Shaping a nanobody against TusC

Our target is TusC, a subunit of a bacterial sulfurtransferase complex, here from an unclassified member of the Enterobacteriaceae.

The target sequence is: MNKIAFIFSQAPYGNNSGQEGLDTIISISSFHEDIALFFIGDGIFQIIAKQKPEKILFPNYSISFSILNICNINDYFICSDSLKRLGLKNFDKKKYWTVPIKIIDSLFWKKKLNNYDKILHF

The site centers on a strand, K102 to I104, and a helix bearing L107, F108, K111 and K112, with D105 between them. A neighboring stretch runs from S80 to K94.

Our binder is a 116-residue nanobody, numbered sequentially rather than by an antibody convention, and it starts as: EVKLVESGGGLVQPGGSLRLSCAASGSTSSIYIMGWYRQTPGKQRDLVADITSDGFTNYGDSVKGRFTISRDNTKNTVYLQMNSLKPEDTAVYYCYGESYDVKKYWGQGTQVTVSS

In silico complex, binder last:
């Protein structure tokens, strides 16, 4: 059994790296028991819920990361330093995020990543 | 090298309140996450709440809005204020800590019983 970490560092706008990462996780989820997702920098925007009605008119979105609940994937981490730098205000509200998140600092982040056998970047 | 000692458990009536405390000793400067899990007989331990040393909290769905976790880093102590207690909150409550080296520590548990 391999422990695999997926790091998302790019926003969903202007590229498909988030969708590529999500597709990869779905493809391998039946073979792995320990997958975790890590969101840093602009990657944090991959899992922010779309809450403004006018944003519904921009349907460039594919399958939400929330589908991973079906794959029994429950470990979603956000870098606290990135949150502070981005100035996000509503991050403590459960509905702000599409997945259940845990916020951790950069030191714990680094040490936690060392426990994974493979690290994939998107 | 890290020891966690719980206190504050006991018997309380439905609707009542309790405050749990957990003090960490030993190599405590390395403890990043502190919190509480609870367990009823025959079931797995469930997250009640945890808090990072920089103040980020996480709550189990069944206790959100009723329980409040807080932490005093100078005393290496985490607190759980439990309000509006229900019979289903009856469990052994375990203090939990996780170091920056991702090592996990558990207390021995304290019984909380909510009964009329």

All the structures and effects we discuss are computed by a model, and however plausible, none is verified by measurement.

We begin with Y to F at position 32 and Y to N at position 100. In the binder's CDR1, Y32 rests against the target's I104, D105 and F108 and hydrogen bonds to the D105 backbone. In CDR3, Y100 hydrogen bonds to D105 and lies against L107 and F108. These replacements are expected to lower affinity sharply. No reliable complex emerges, perhaps because asparagine is too small and polar to cover that hydrophobic surface.

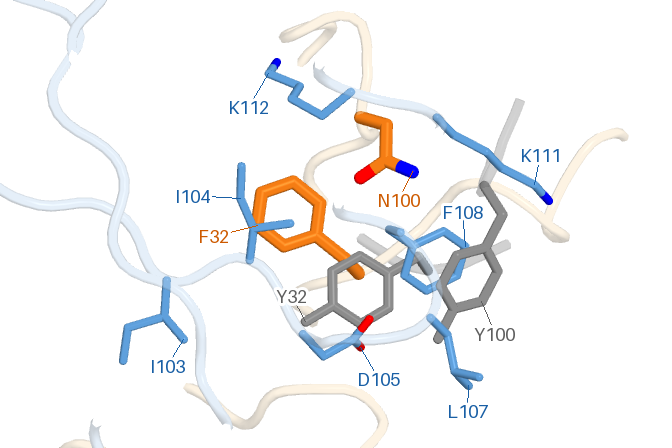
Y to F at position 32 and Y to N at position 100 near the target's D105 and F108, with old side chains gray, new ones orange and target residues blue. Only one of the repeated predictions is pictured each time, with dashes for its possible hydrogen bonds; the discussion ignores those that don't recur across predictions.

Next come F to R at position 56 and Y to K at position 100. F56, in CDR2, nestles against the target's S80, F91 and I103, while Y100 covers L107 and F108. This mutant is predicted to fall far short of the best design so far. Its placement is uncertain, and flexible positive chains may be poor substitutes for rings on a lysine-rich site.

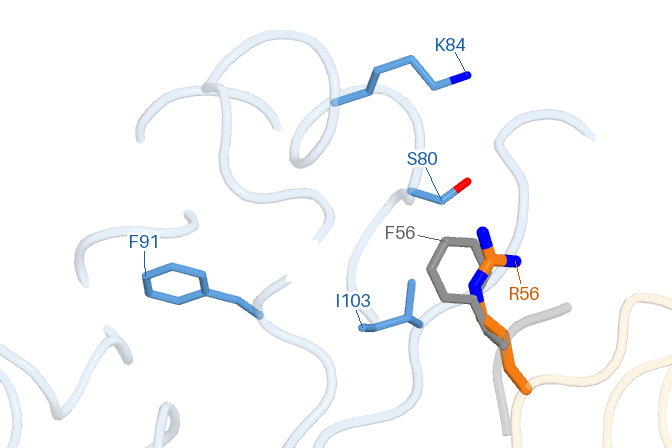
F to R at position 56, with the target's S80, K84, F91 and I103.

Now we take the same two rings off their patches at I103 and F108 with F to L at position 56 and Y to V at position 100. The mutant will presumably bind much more weakly. The model cannot settle on a pose, which hints that hydrophobicity alone is insufficient at one or both positions.

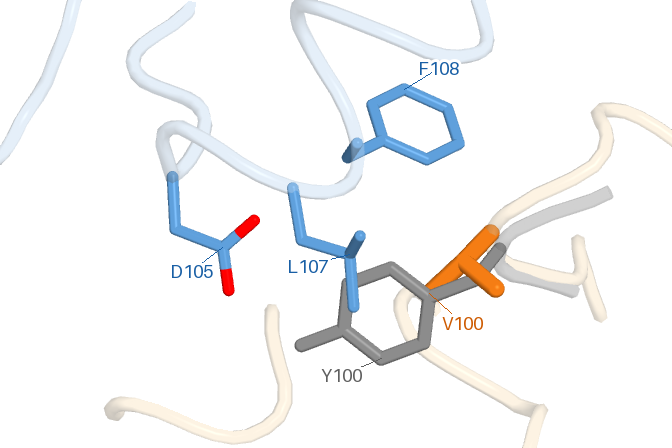
Y to V at position 100, overlaid on the earlier pose, with the target's D105, L107 and F108.

Another mutant pairs F to L at position 56, the contact with F91 and I103, with S to R at position 99, which only grazes the target's F108. Predicted binding: far down. There is no dependable pose, although Y100 remains. The lost ring or the bulky new charge could be responsible.

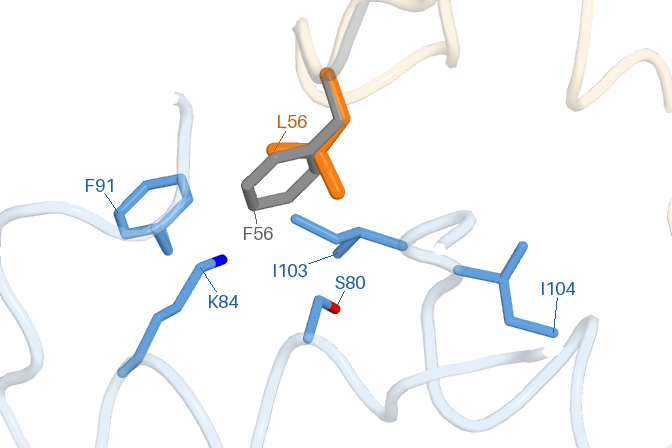
F to L at position 56, overlaid on the earlier pose, with the target's S80, F91 and I103.

We change the binder by F to Q at position 56, again facing I103, and E to V at position 98. E98 touches the target's F108 and forms a salt bridge with K112. What follows is a severe predicted impairment. No convincing complex forms, plausibly because an aromatic contact and a charge pair go together.

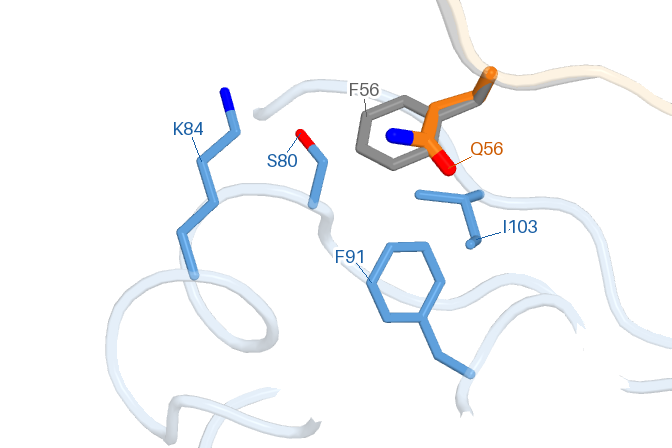
F to Q at position 56, overlaid on the earlier pose, with the target's S80, F91 and I103.

Consider T to I at position 52, which brushes the target's I103, with Y to R at position 100, the partner of D105, L107 and F108. The pair is expected to reduce affinity greatly. The docking is unreliable. Arginine could in principle pair with D105, but it may fit the adjacent hydrophobic surface poorly.

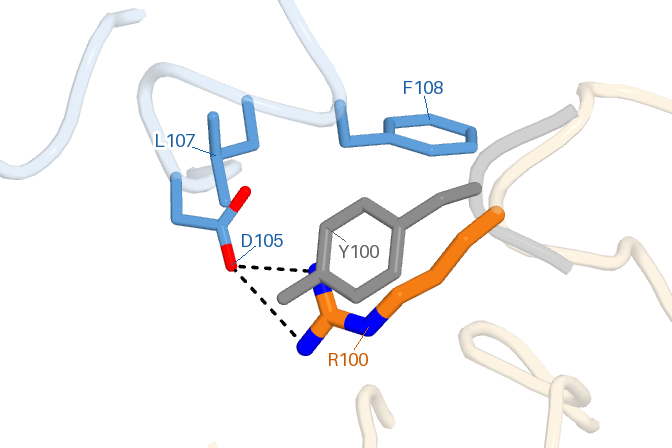
Y to R at position 100, with the target's D105, L107 and F108.

Further along CDR3, we have D to Y at position 101 and V to E at position 102. The binder's D101 forms a salt bridge with the target's K111, and V102 leans on K111 and K112. This mutant is predicted to do far worse than the best design so far. With no trustworthy pose, we can only infer that shifting the acid along does not make up for the original bridge and packing.

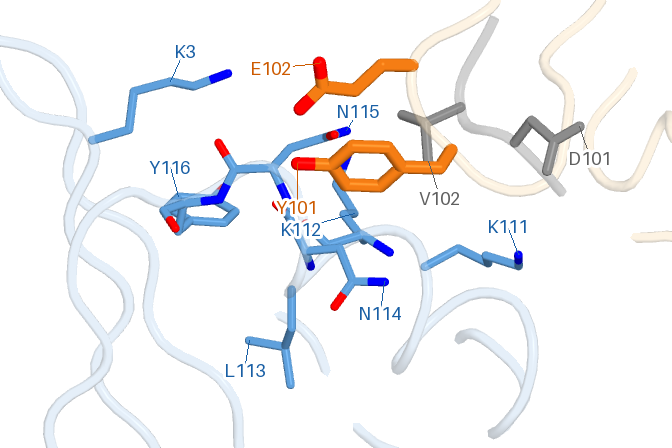
D to Y at position 101 and V to E at position 102, overlaid on the earlier pose, near the target's K111, K112 and N115.

Then comes Y to M at position 32, which lies on I104, D105 and F108, with S to I at position 99, at the edge of F108. Binding will presumably be much weaker. The model finds no firm arrangement. Methionine may lack the needed flat face, or isoleucine may disturb the loop.

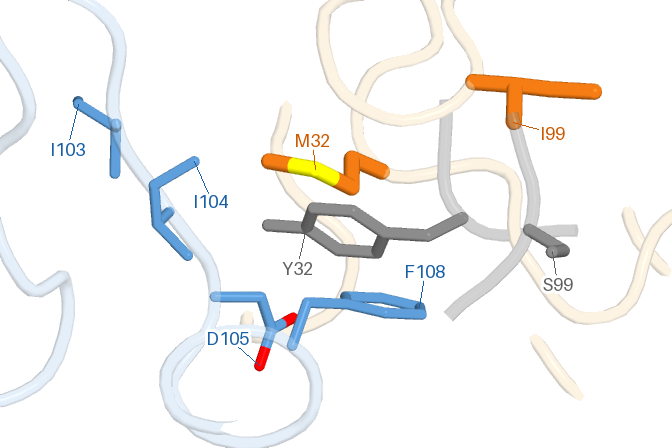
Y to M at position 32 and S to I at position 99, with the target's I104, D105 and F108.

Now take F to Y at position 56, against S80, F91 and I103, and V to L at position 102, against K111 and K112. Predicted binding: up, so both replacements are carried forward in a new best design so far. Y56 keeps S80 and I103, trades F91 for D92, and hydrogen bonds to the target's K89 backbone. L102 keeps both lysines and also reaches F108 and N115. Each seems to extend a contact while preserving its character, though we cannot divide the credit.

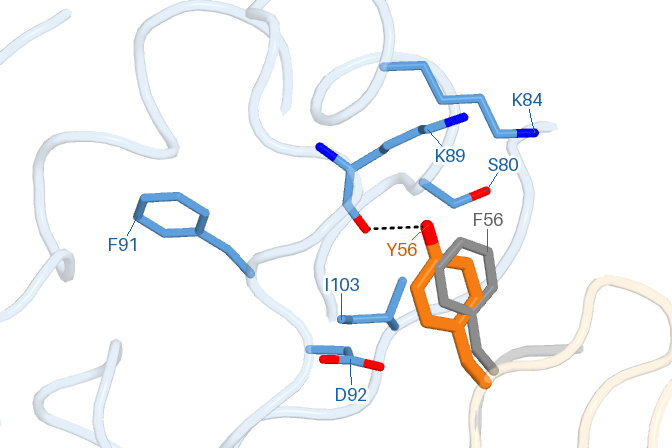
F to Y at position 56, with the target's S80, K89, F91, D92 and I103.

On this background we make T to I at position 52, lightly touching I103, and Y to D at position 100, the hydrogen-bond partner of D105. The modelled result is a large loss of binding. No credible pose remains. Aspartate probably repels the target's D105 and leaves L107 and F108 uncovered.

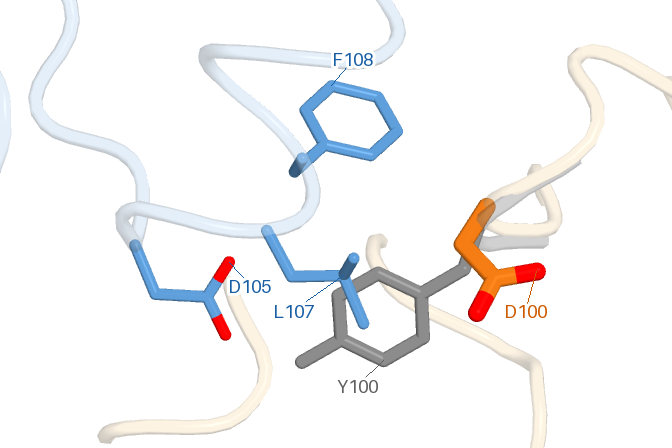
Y to D at position 100, overlaid on the earlier pose, with the target's D105, L107 and F108.

The next mutant has Y to L at position 56, which contacts S80, K89, D92 and I103, and S to Y at position 99, beside F108. It is expected to lose a great deal of affinity. The complex is poorly defined. Leucine cannot make the K89 hydrogen bond, and a ring at 99 apparently does not compensate.

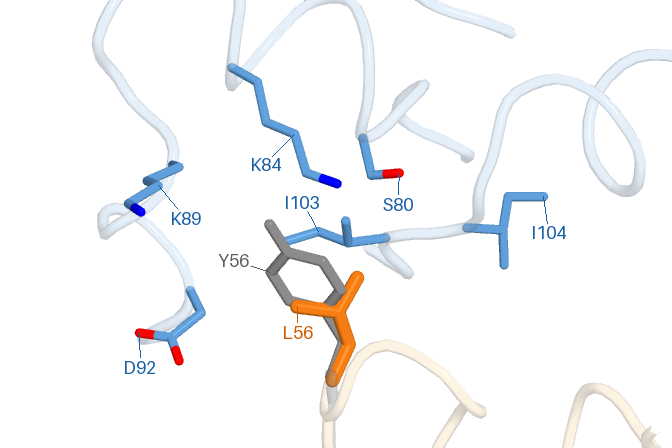
Y to L at position 56, overlaid on the earlier pose, with the target's S80, K89, D92 and I103.

We return to the tyrosines around D105 and F108, with Y to N at position 32 and Y to F at position 100. This binder is predicted to underperform the best design so far. The pose shifts: N32 hydrogen bonds to the I103 and D105 backbone and touches F108, while F100 leaves D105 and L107 to lie on F108, K111 and K112. The binder's T52 and S53 pick up D105, but its I33 loses F108, D50 loses its salt bridge to the target's K102, and Y56 loses K89. The tyrosines may therefore help hold the whole interface in register.

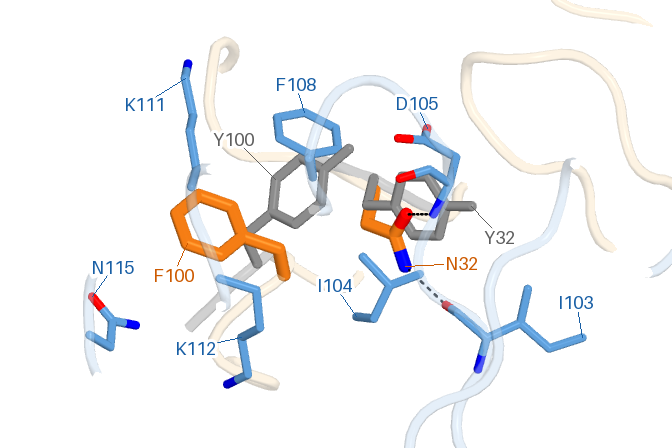
Y to N at position 32 and Y to F at position 100, with the old binder overlaid on the new pose, near the target's I103, D105, F108 and K112.

Here is Y to V at position 32, on I104, D105 and F108, with N to R at position 58, which skims the target's K94 and K102. We expect much weaker binding. V32 retains only F108, and R58 presses on the like-charged K102. The binder's I33 gains K102, but its Y56 hydrogen bond and the bridge from its framework D61 to K94 disappear. Lost packing and repulsion probably both contribute.

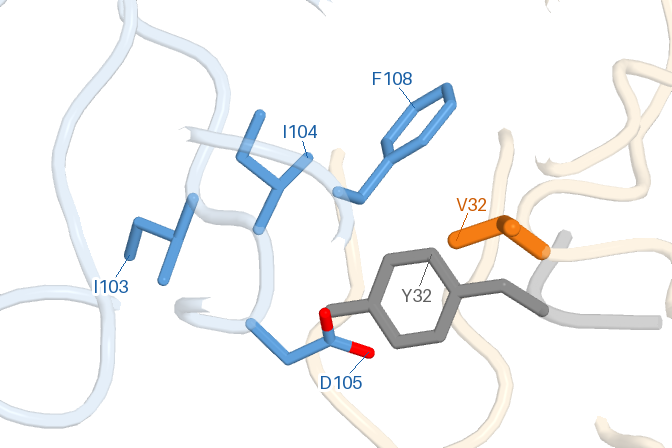
Y to V at position 32, with the target's I103, I104, D105 and F108.

At the same positions, facing the same target residues, we try Y to F at position 32 and N to D at position 58. Predicted binding: about level, and neither replacement is kept. F32 preserves the packing without the hydrogen bond, suggesting that the ring matters more than the hydroxyl. D58 bridges to K94 and the binder's D54 to K84, but the D61 and E98 bridges and L102's contact with N115 go. Gains and losses seem to cancel.

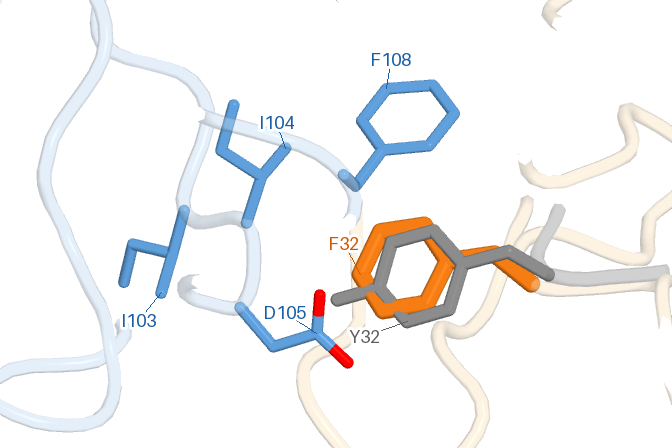
Y to F at position 32, with the target's I103, I104, D105 and F108.

Now the changes are Y to R at position 32, over I104, D105 and F108, and Y to M at position 59, which has only slight contact with K94. A steep drop in binding is predicted. The model cannot place this mutant with confidence, and the lost ring at the more engaged position 32 is the likelier cause.

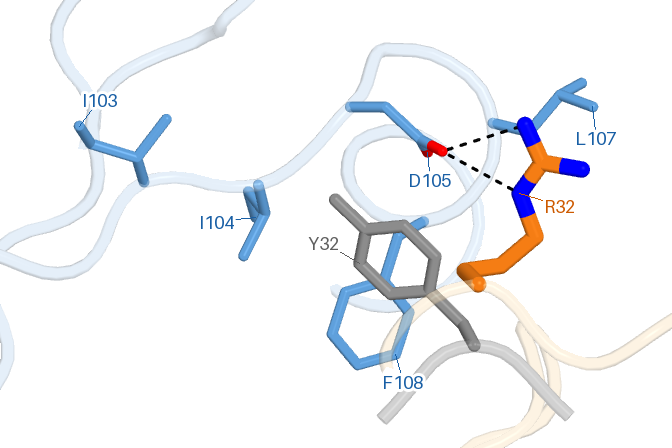
Y to R at position 32, with the target's I104, D105, L107 and F108.

Next are D to E at position 54 and Y to H at position 100. D54 hydrogen bonds to the target's S80 near the like-charged D105, and Y100 engages D105, L107 and F108. These replacements are expected to raise affinity, and both enter the best design so far. H100 keeps tyrosine's contacts, as a ring with a hydrogen-bond donor can. E54 keeps S80 but now lies near D81 as well as D105. The D61 and E98 bridges and L102's contact with N115 are lost, so the contacts do not explain the gain.

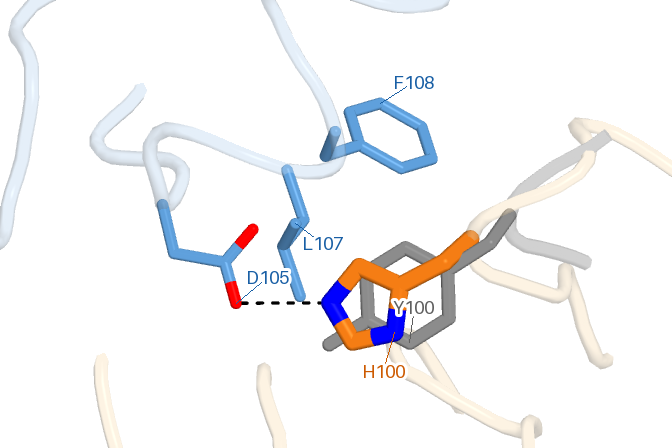
Y to H at position 100, with the target's D105, L107 and F108.

We follow with S to R at position 53, which has no stable target contact, and H to Y at position 100, against D105, L107 and F108. This mutant is predicted to trail the best design so far. Y100 makes the same contacts, R53 finds no lasting partner, and E54 is no longer near D81. Histidine may fit better, but the arginine prevents a clean comparison.

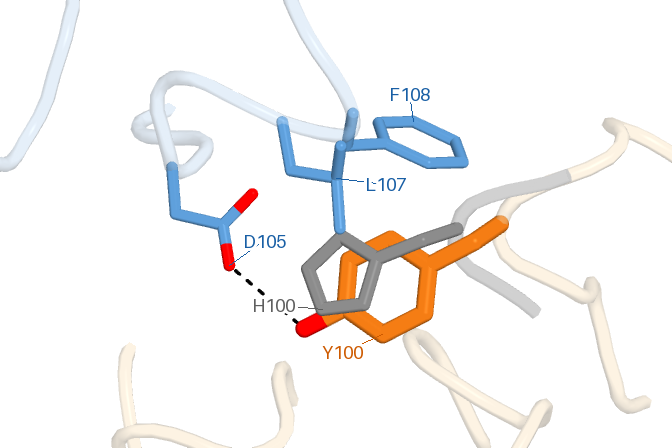
H to Y at position 100, with the target's D105, L107 and F108.

Take E to K at position 54, bonded to S80 near the target's D81 and D105, with D to S at position 101, the partner of K111. Binding will presumably be far weaker. No secure pose is found. Any relief of repulsion at 54 may be outweighed by losing the K111 bridge and making the binder more positive.

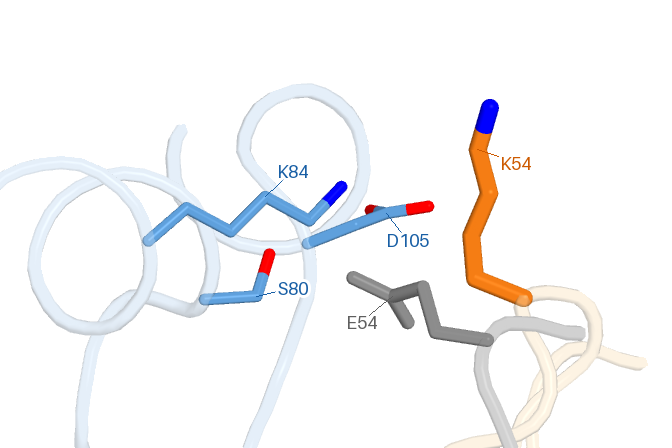
E to K at position 54, with the target's S80, K84 and D105.

The best design overall carries E54, Y56, H100 and L102. It has a confidently modelled interface and is predicted to bind far better than the start.

Its sequence is: EVKLVESGGGLVQPGGSLRLSCAASGSTSSIYIMGWYRQTPGKQRDLVADITSEGYTNYGDSVKGRFTISRDNTKNTVYLQMNSLKPEDTAVYYCYGESHDLKKYWGQGTQVTVSS

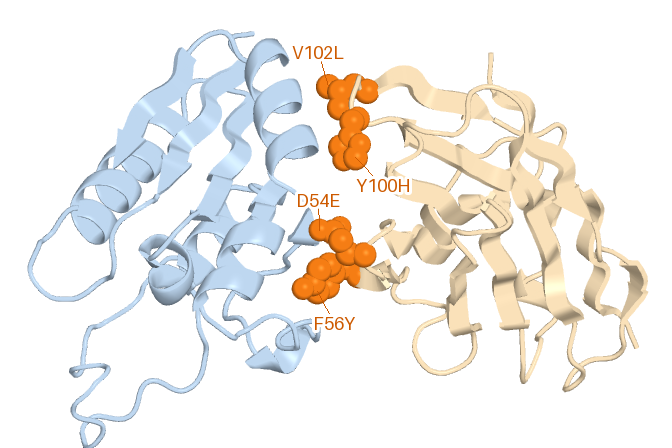
The whole final complex, with the target pale blue, the binder pale orange and the side chains that differ from the start as orange spheres.

So what does TusC want? Replacements always come in pairs here, so single-position preferences are inferences. The predictions favor rings at binder positions 32, 56 and 100. Position 32 takes tyrosine or phenylalanine over the target's I104, D105 and F108. Position 56 suits tyrosine, covering I103 and reaching the K89 backbone. Position 100 suits histidine or tyrosine, which cover L107 and F108 while hydrogen bonding to D105.

Around these, the favored binder surrounds the target's F108 further with I33, E98 and L102, offers D50 and D101 to the target's K102 and K111, and hydrogen bonds to S80 through E54. The predictions discourage trading the three rings for aliphatic, amide or charged side chains, removing the acid at 101, or adding positive charge against this lysine-rich surface.